Biochemist: The target is acetoacetyl-CoA synthetase from entelegyne spiders, possibly just one domain of it: MLKQYGDTLSPDDIYIAIDHIKELKDYICVCQDSVCDDPRNILFVQLKKGCAFTPEVKEEIKKSIQQELSAISVPEVIMEVPGIPRNINNKRMESLVKKIVMTNAIPEVTNIRNPDCLKYFCDIPEIVNYK

The starting design is a 65-residue minibinder: GEEEEEEELLRRMRQKILRLYREGRRAEVEQYKRIYMELRDAEQFGDREERQRIIRENRRFLAQQ

Here is the predicted structure of the unmutated complex.
Amino acid sequence: MLKQYGDTLSPDDIYIAIDHIKELKDYICVCQDSVCDDPRNILFVQLKKGCAFTPEVKEEIKKSIQQELSAISVPEVIMEVPGIPRNINNKRMESLVKKIVMTNAIPEVTNIRNPDCLKYFCDIPEIVNYK
Amino acid sequence: GEEEEEEELLRRMRQKILRLYREGRRAEVEQYKRIYMELRDAEQFGDREERQRIIRENRRFLAQQ
């Protein structure tokens, strides 16, 4: 599921490593495939109300992943979004987010609690320009 | 109370998972990881009935830890 450099790496491994960070409300991690460059992992984070995505929060995320997993497990891209897609069973929809990241389009989707957040994964310059 | 006991359970489970990662025992983490993430998802959405169901259905496994 995620880019691997040795041991298997799943999104849940990332989530458990950062689960203690109080500024984060939710998060989702996917792998962006590329024609020209190596695949890379992208971690999207949603902040709690009143919290900002500061360099200090970003560094705490990186440090937590490095310390609990490994330096190579740290996602190459870490960015803020207003919401994380969850299905009606309250599960993160990683496959949906990956499809949006890869195609820059929102597919027809059912059984999603918060469909209005999907637009925030489109038209992100750093993602769209990664070839 | 009950809420404090559940919070302590989650903390112990997370610490166990992280310890297994450090020890290179990733095959053993999968059941802990599944249960932990189910409980965290239920907590995040305030689904008390789902949280209790998960604890009940995994009671034997959780008690051994």
């Amino acid at each position: 599921m995620l880019k691997q450099y040795g041991d298997t790496l799943s999104p849940d491994d990332i989530y458990i490593a950062i689960d203690h960070i109080k500024e984060l409300k939710d998060y989702i991690c996917v792998c962006q495939d590329s024609v020209c460059d190596d695949p890379r992992n992208i971690l999207f984070v949603q902040l709690k109300k009143g919290c900002a995505f500061t360099p200090e929060v970003k560094e705490e995320i990186k440090k937590s992943i490095q310390q609990e997993l490994s330096a190579i497990s740290v996602p190459e891209v870490i960015m803020e979004v207003p919401g994380i897609p969850r299905n009606i069973n309250n599960k993160r929809m990683e496959s949906l987010v990956k499809k949006i990241v890869m195609t820059n389009a929102i597919p027809e989707v059912t059984n999603i609690r918060n469909p209005d957040c999907l637009k925030y994964f489109c038209d992100i310059p750093e993602i769209v320009n990664y070839k | 109370g009950e809420e404090e006991e559940e919070e302590e359970l989650l903390r112990r489970m997370r610490q166990k998972i992280l310890r297994l990662y450090r020890e290179g025992r990733r095959a053993e983490v999968e059941q802990y990881k599944r249960i932990y993430m189910e409980l965290r998802d239920a907590e995040q959405f305030g689904d008390r009935e789902e949280r209790q169901r998960i604890i009940r259905e995994n009671r034997r496994f959780l008690a051994q830890q």

How does it sit?

Structural biologist: All structures here are computed, and changes in binding reflect a model's judgment of each interface rather than a measurement. The binder's first helix and second helix surround the target's I16 with I17, K33, Y36 and M37. From the first, R14 hydrogen-bonds to the target's H20, and L18 lies against its E68. From the second, K33 pairs with the target's D13, R40 with its D19, and D41 with its basic cluster of R86, K91 and R92.

Biochemist: What does the binder replacement F45A do?

Structural biologist: F45, on the second helix, rests on the target's R86 and N90. Trimming it is predicted to stabilize the complex, so this variant becomes the running best. A45 still touches N90, while the binder's Q44 now packs against R86 and hydrogen-bonds to N90. Removing the ring may give that neighbor room to settle.

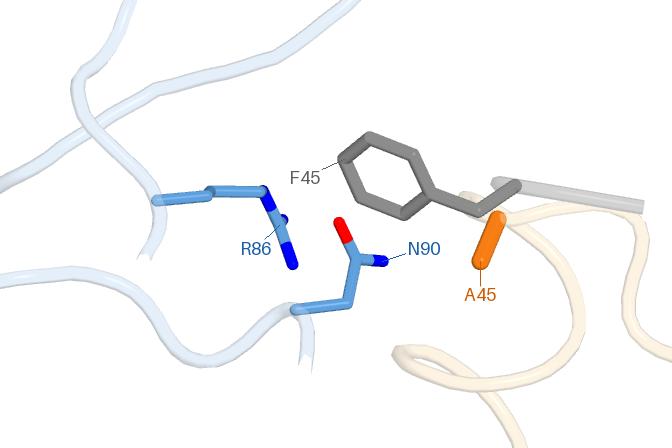
Close-up of F45A with the target's R86 and N90, showing the old side chain in gray, the new one in orange and target residues in blue. Dashes in these pictures mark polar contacts in a single prediction; the text counts only contacts that most of the models share.

Biochemist: And L18F+Q44F on top of that?

Structural biologist: By now L18 touches the target's I16 and E68, and Q44 has the contacts just described. The pair is favored by the calculation and carried forward. F18 extends to the target's A17 and L69, and F44 lies across its K25, D26 and R86. Broader packing probably outweighs the hydrogen bonds lost by Q44 and the binder's R14, though this variant cannot apportion the credit.

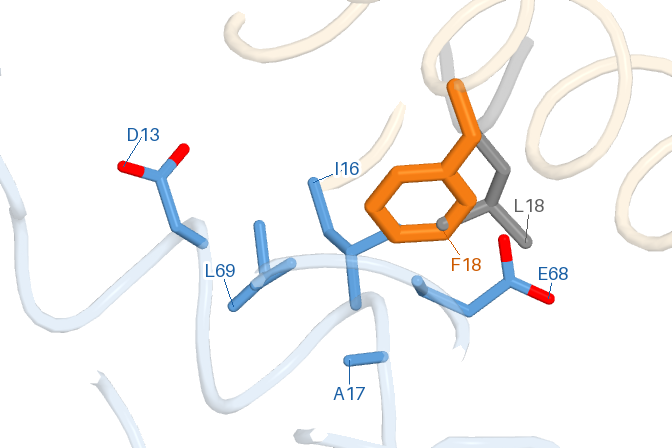
L18F beside the target's D13, I16, A17, E68 and L69.

Biochemist: What about F18N+M37R+F44D?

Structural biologist: Besides those two rings, this replaces M37, which sits on the target's D12, Y15 and I16. The variant is predicted to be strongly deleterious. No reliable binding arrangement emerges, plausibly because three nonpolar packing residues turn polar or charged at once.

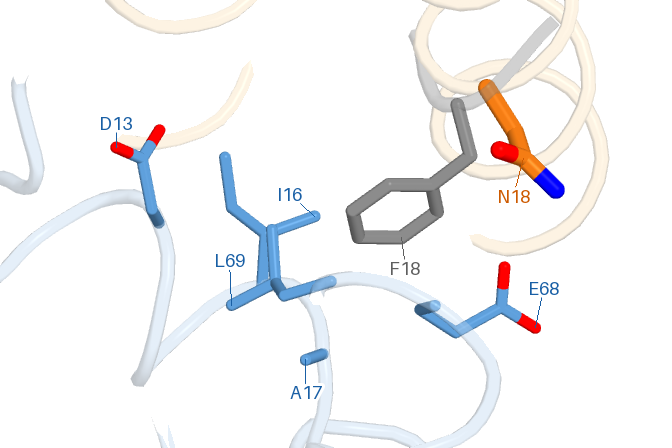
F18N overlaid on the earlier design's pose, with the target's D13, I16, A17, E68 and L69.

Biochemist: How does Y21L+R40I+E43R fare?

Structural biologist: Y21, on the first helix, hydrogen-bonds to the target's D13. On the second, R40 forms a salt bridge with the target's D19, and E43 has no lasting partner. The combination is predicted to boost binding and becomes the running best. L21 only grazes D13 and L69, I40 packs against D19, and R43 takes over the salt bridge. Dividing packing and charge pairing between two positions may suit D19, but no replacement is isolated.

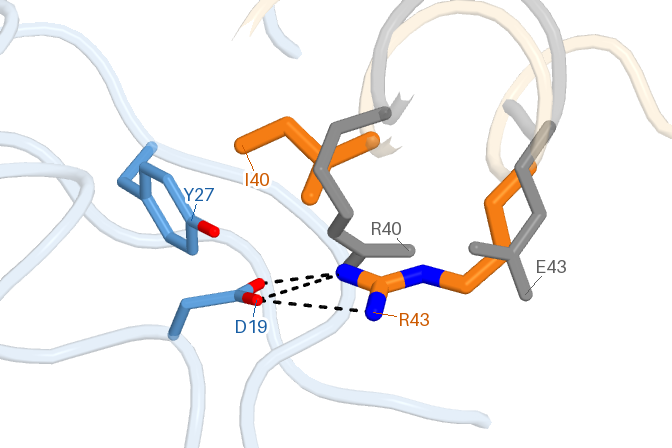
R40I and E43R with the target's D19 and Y27.

Biochemist: Take R26E+F44L.

Structural biologist: The binder's R26 pairs with the target's D7 and hydrogen-bonds to the backbone of T8, while F44 covers K25, D26 and R86. The calculation heavily disfavors this variant. E26 holds no steady contact, L44 merely brushes its surroundings, and the binder's D41 loses its bridge to K91. Thinner packing and an acid near D7 could both contribute.

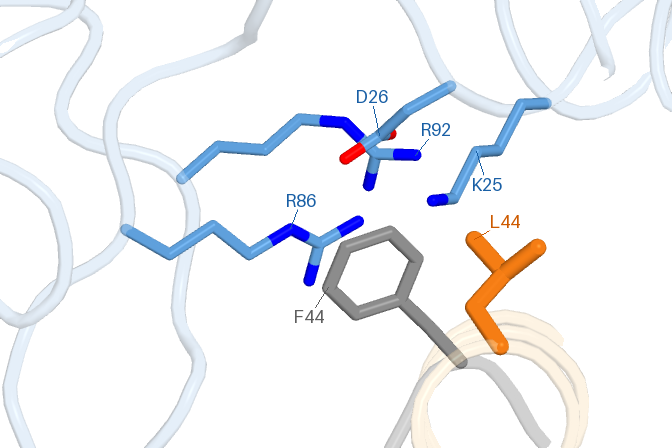
F44L among the target's K25, D26, R86 and R92.

Biochemist: What happens with R43F alone?

Structural biologist: R43 supplies the salt bridge to the target's D19. Replacing it is predicted to destabilize the complex severely. F43 finds no stable partner. With isoleucine at binder position 40, D19 is left without a salt bridge, which likely explains the cost.

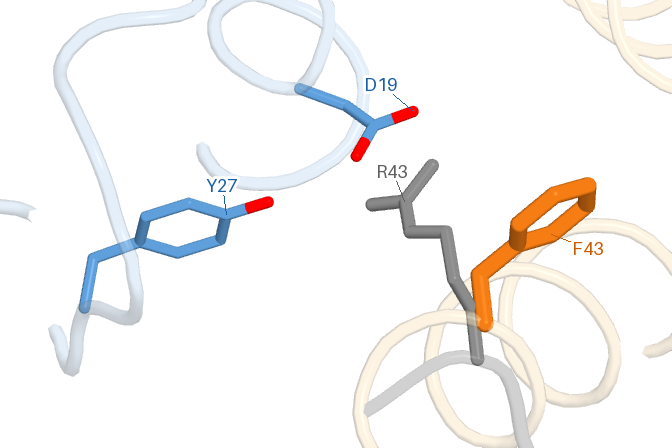
R43F near the target's D19 and Y27.

Biochemist: And Y36W+F44L?

Structural biologist: Y36, on the second helix, packs against the target's I16 and D19 and hydrogen-bonds to D19; F44 spans K25, D26 and R86. The pair is predicted to diminish binding. W36 adds contact with the target's Y15 but lacks the hydrogen bond, L44 misses R86, and the binder's I40 comes away from D19. Those losses seem to outweigh new hydrogen bonds from the binder's R14 to the target backbone.

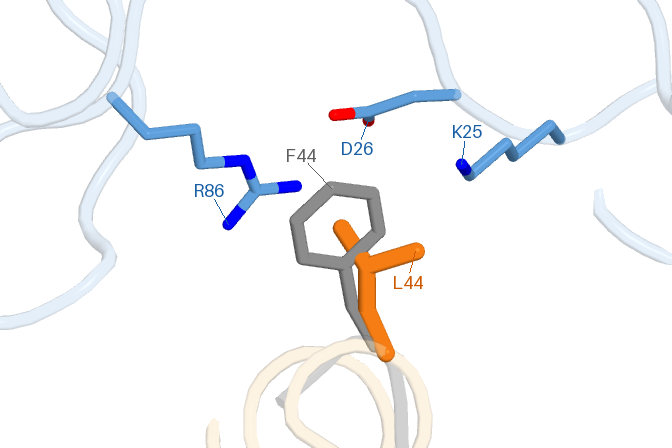
F44L with the target's K25, D26 and R86.

Biochemist: What if that ring becomes an acid, F44E?

Structural biologist: F44 lies on a charged, mostly basic patch of the target: K25, D26 and R86. The replacement is predicted to be neutral, and the running best keeps phenylalanine. E44 forms salt bridges with the target's K25, R86 and R113 and a hydrogen bond to N90, but sits close to the like-charged D26. Charge pairing apparently makes up for the lost ring without surpassing it.

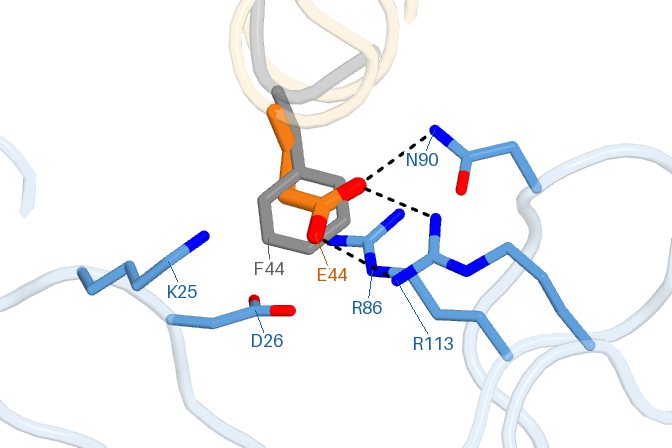
F44E with the target's K25, D26, R86, N90 and R113.

Biochemist: How about I40R+D41Y?

Structural biologist: I40 rests against the target's D19, and D41 bridges to its R86, K91 and R92. A large drop in binding is predicted. R40 pairs with D19, but R43 stops doing so, and Y41 only packs against K91. Since earlier designs accommodate R40, losing the acid at the basic cluster is the likelier cause.

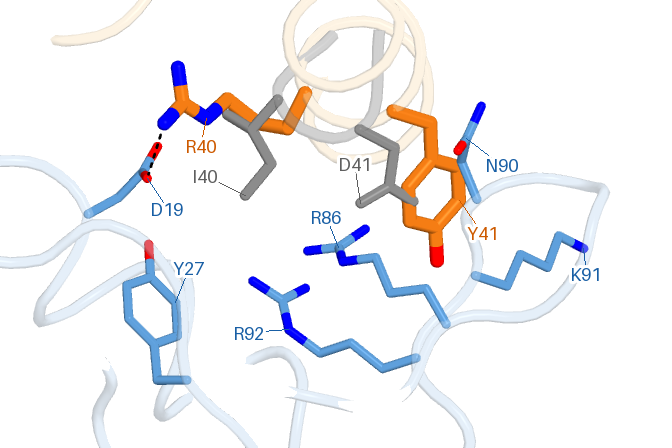
D41Y and I40R with the target's D19, Y27, R86, N90, K91 and R92.

Biochemist: What comes of F18M+K33R+Y36S?

Structural biologist: All three original residues touch the target's I16. F18 also reaches A17, E68 and L69, K33 bonds to S10 and D13, and Y36 to D19. The variant is strongly disfavored by the calculation. It has no dependable pose to inspect, though removing two rings from around I16 may undermine the central packing.

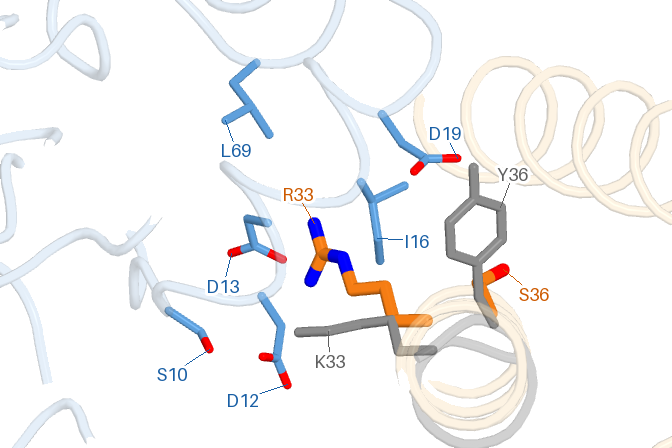
K33R and Y36S with the target's S10, D12, D13, I16, D19 and L69.

Biochemist: And F18K+R22N, both on the first helix?

Structural biologist: F18 nestles among the target's I16, A17, E68 and L69, whereas R22 just skims E68. This is predicted to be highly deleterious. K18 forms a salt bridge with E68 and a hydrogen bond to the backbone of the target's Q67, while N22 has no steady partner. The binder's R26 and K33 also lose their links to D7 and S10. The new polar contacts seem a poor trade for the ring's packing.

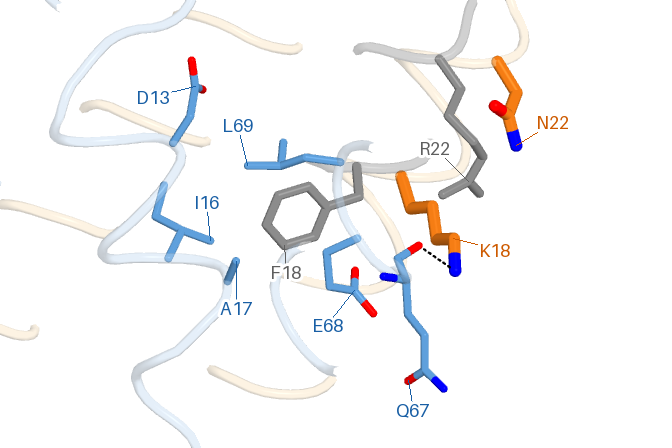
F18K and R22N with the target's D13, I16, A17, Q67, E68 and L69.

Biochemist: What does F18Y+R43W+A45N give?

Structural biologist: F18 fills that same largely nonpolar patch, R43 pairs with the target's D19, and A45 touches its N90. The complex is predicted to be greatly destabilized. The model cannot place the binder with confidence. Given R43F, losing the arginine could be enough, so this says little about tyrosine at position 18.

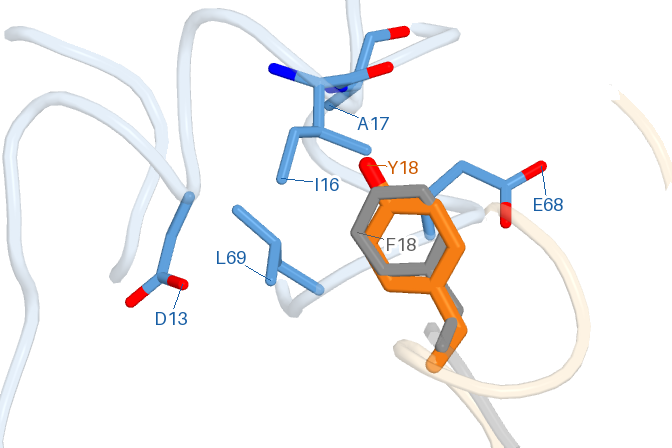
F18Y beside the target's D13, I16, A17, E68 and L69.

Biochemist: Consider R26V+D41W.

Structural biologist: R26 holds the target's D7 and T8, and D41 its basic cluster. Together the replacements are predicted to diminish binding sharply. V26 makes no persistent contact. W41 packs along the target's N89, N90 and K91 and hydrogen-bonds to the backbone there, but forms no salt bridges. As with tyrosine, a ring appears unable to stand in for the acid, although two positions change here.

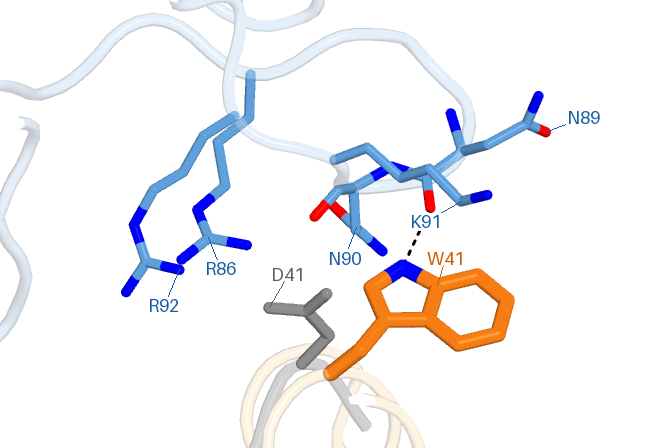
D41W with the target's R86, N89, N90, K91 and R92.

Biochemist: And R26S by itself?

Structural biologist: Again this replaces the arginine bonded to the target's D7 and T8. The calculation is essentially indifferent, and the running best retains R26. S26 makes no steady contact, so those bonds seem dispensable. Their loss alone therefore does not account for the variants containing R26E or R26V.

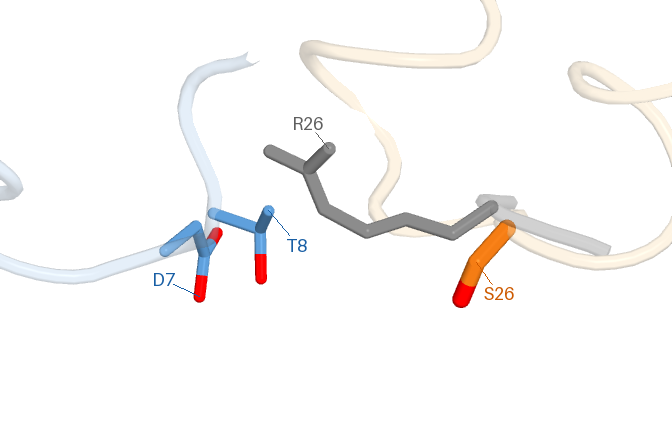
R26S near the target's D7 and T8.

Biochemist: What about going back with F18L?

Structural biologist: F18 contacts the target's I16, A17, E68 and L69. The reversal is predicted to be deleterious. L18 keeps the first three but misses L69, and the binder's K33 loses touch with I16, even as R14 regains hydrogen bonds. This isolates a benefit of phenylalanine, probably its fuller coverage of the patch.

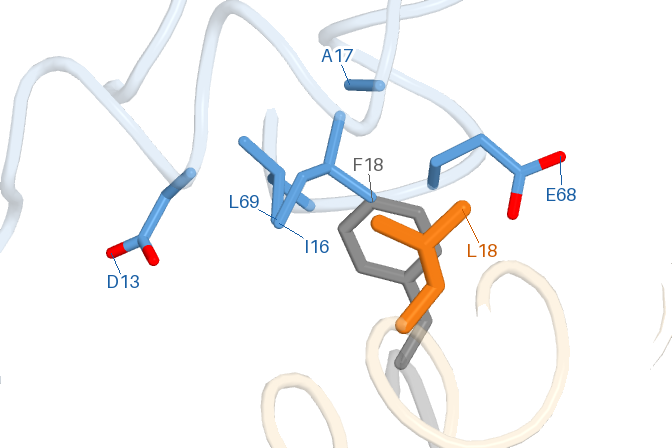
F18L with the target's D13, I16, A17, E68 and L69.

Biochemist: How does K33H+D41W+F44Q do?

Structural biologist: K33 engages the target's S10, D13 and I16, D41 its basic cluster, and F44 its K25, D26 and R86. The calculation disfavors this by a wide margin. No trustworthy arrangement is found, perhaps because charge pairing is removed at two separate parts of the interface.

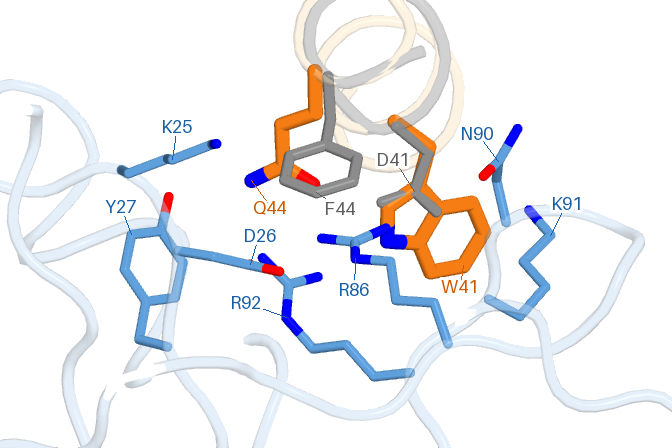
F44Q and D41W superimposed on the earlier design's pose, with the target's K25, D26, Y27, R86, N90, K91 and R92.

Biochemist: And I40R+R43E+F44R?

Structural biologist: I40 and R43 share the target's D19, and F44 lies over K25, D26 and R86. The variant is predicted to destabilize the complex substantially. R40 bridges to D19 and E43 has no steady partner, as in the starting design. R44 pairs with D26 and hydrogen-bonds to the target's Y27, but comes close to R86 and R92. Repulsion there may add to the cost of undoing the earlier replacements.

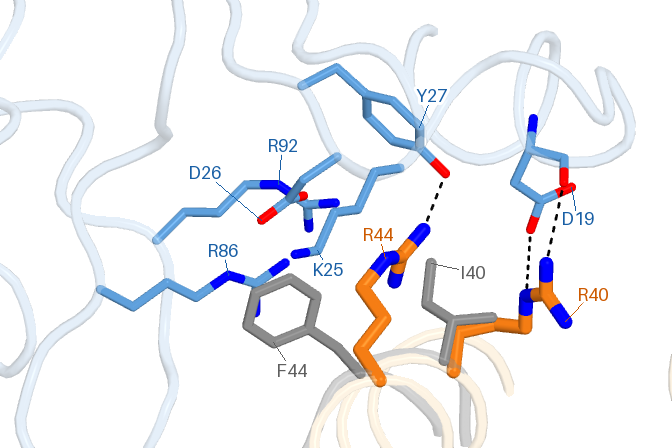
F44R and I40R with the target's D19, K25, D26, Y27, R86 and R92.

Biochemist: Which design comes out best overall?

Structural biologist: The one carrying L18F+Y21L+R40I+E43R+Q44F+F45A. Its interface is modelled with confidence, and it is predicted to bind far better than the start. Its sequence is: GEEEEEEELLRRMRQKIFRLLREGRRAEVEQYKRIYMELIDARFAGDREERQRIIRENRRFLAQQ

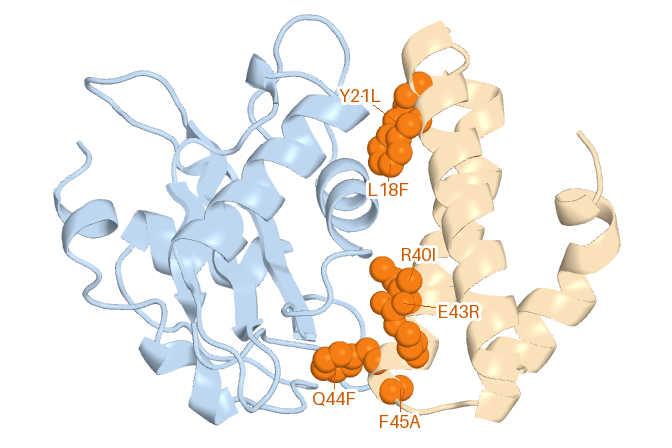
The whole final complex, with the target in pale blue, the binder in pale orange and side chains that differ from the start as orange spheres.

Biochemist: So what does this target want from a binder?

Structural biologist: The predictions favor close packing around the target's I16, supplied by binder residues including I17, F18, Y36 and M37, with phenylalanine preferred to leucine at 18. They favor a positive partner for the target's D19, here R43 beside a nonpolar I40. Keeping D41 against the basic cluster and K33 against D13 also looks advisable, though both change only in combinations.

Binder position 44 accepts phenylalanine or glutamate about equally, and 45 does better with alanine than phenylalanine. Position 26 can give up its contacts for serine. The predictions argue against rings replacing the charges at 41 or 43 and, less directly, against polar residues at 18 and leucine or arginine at 44.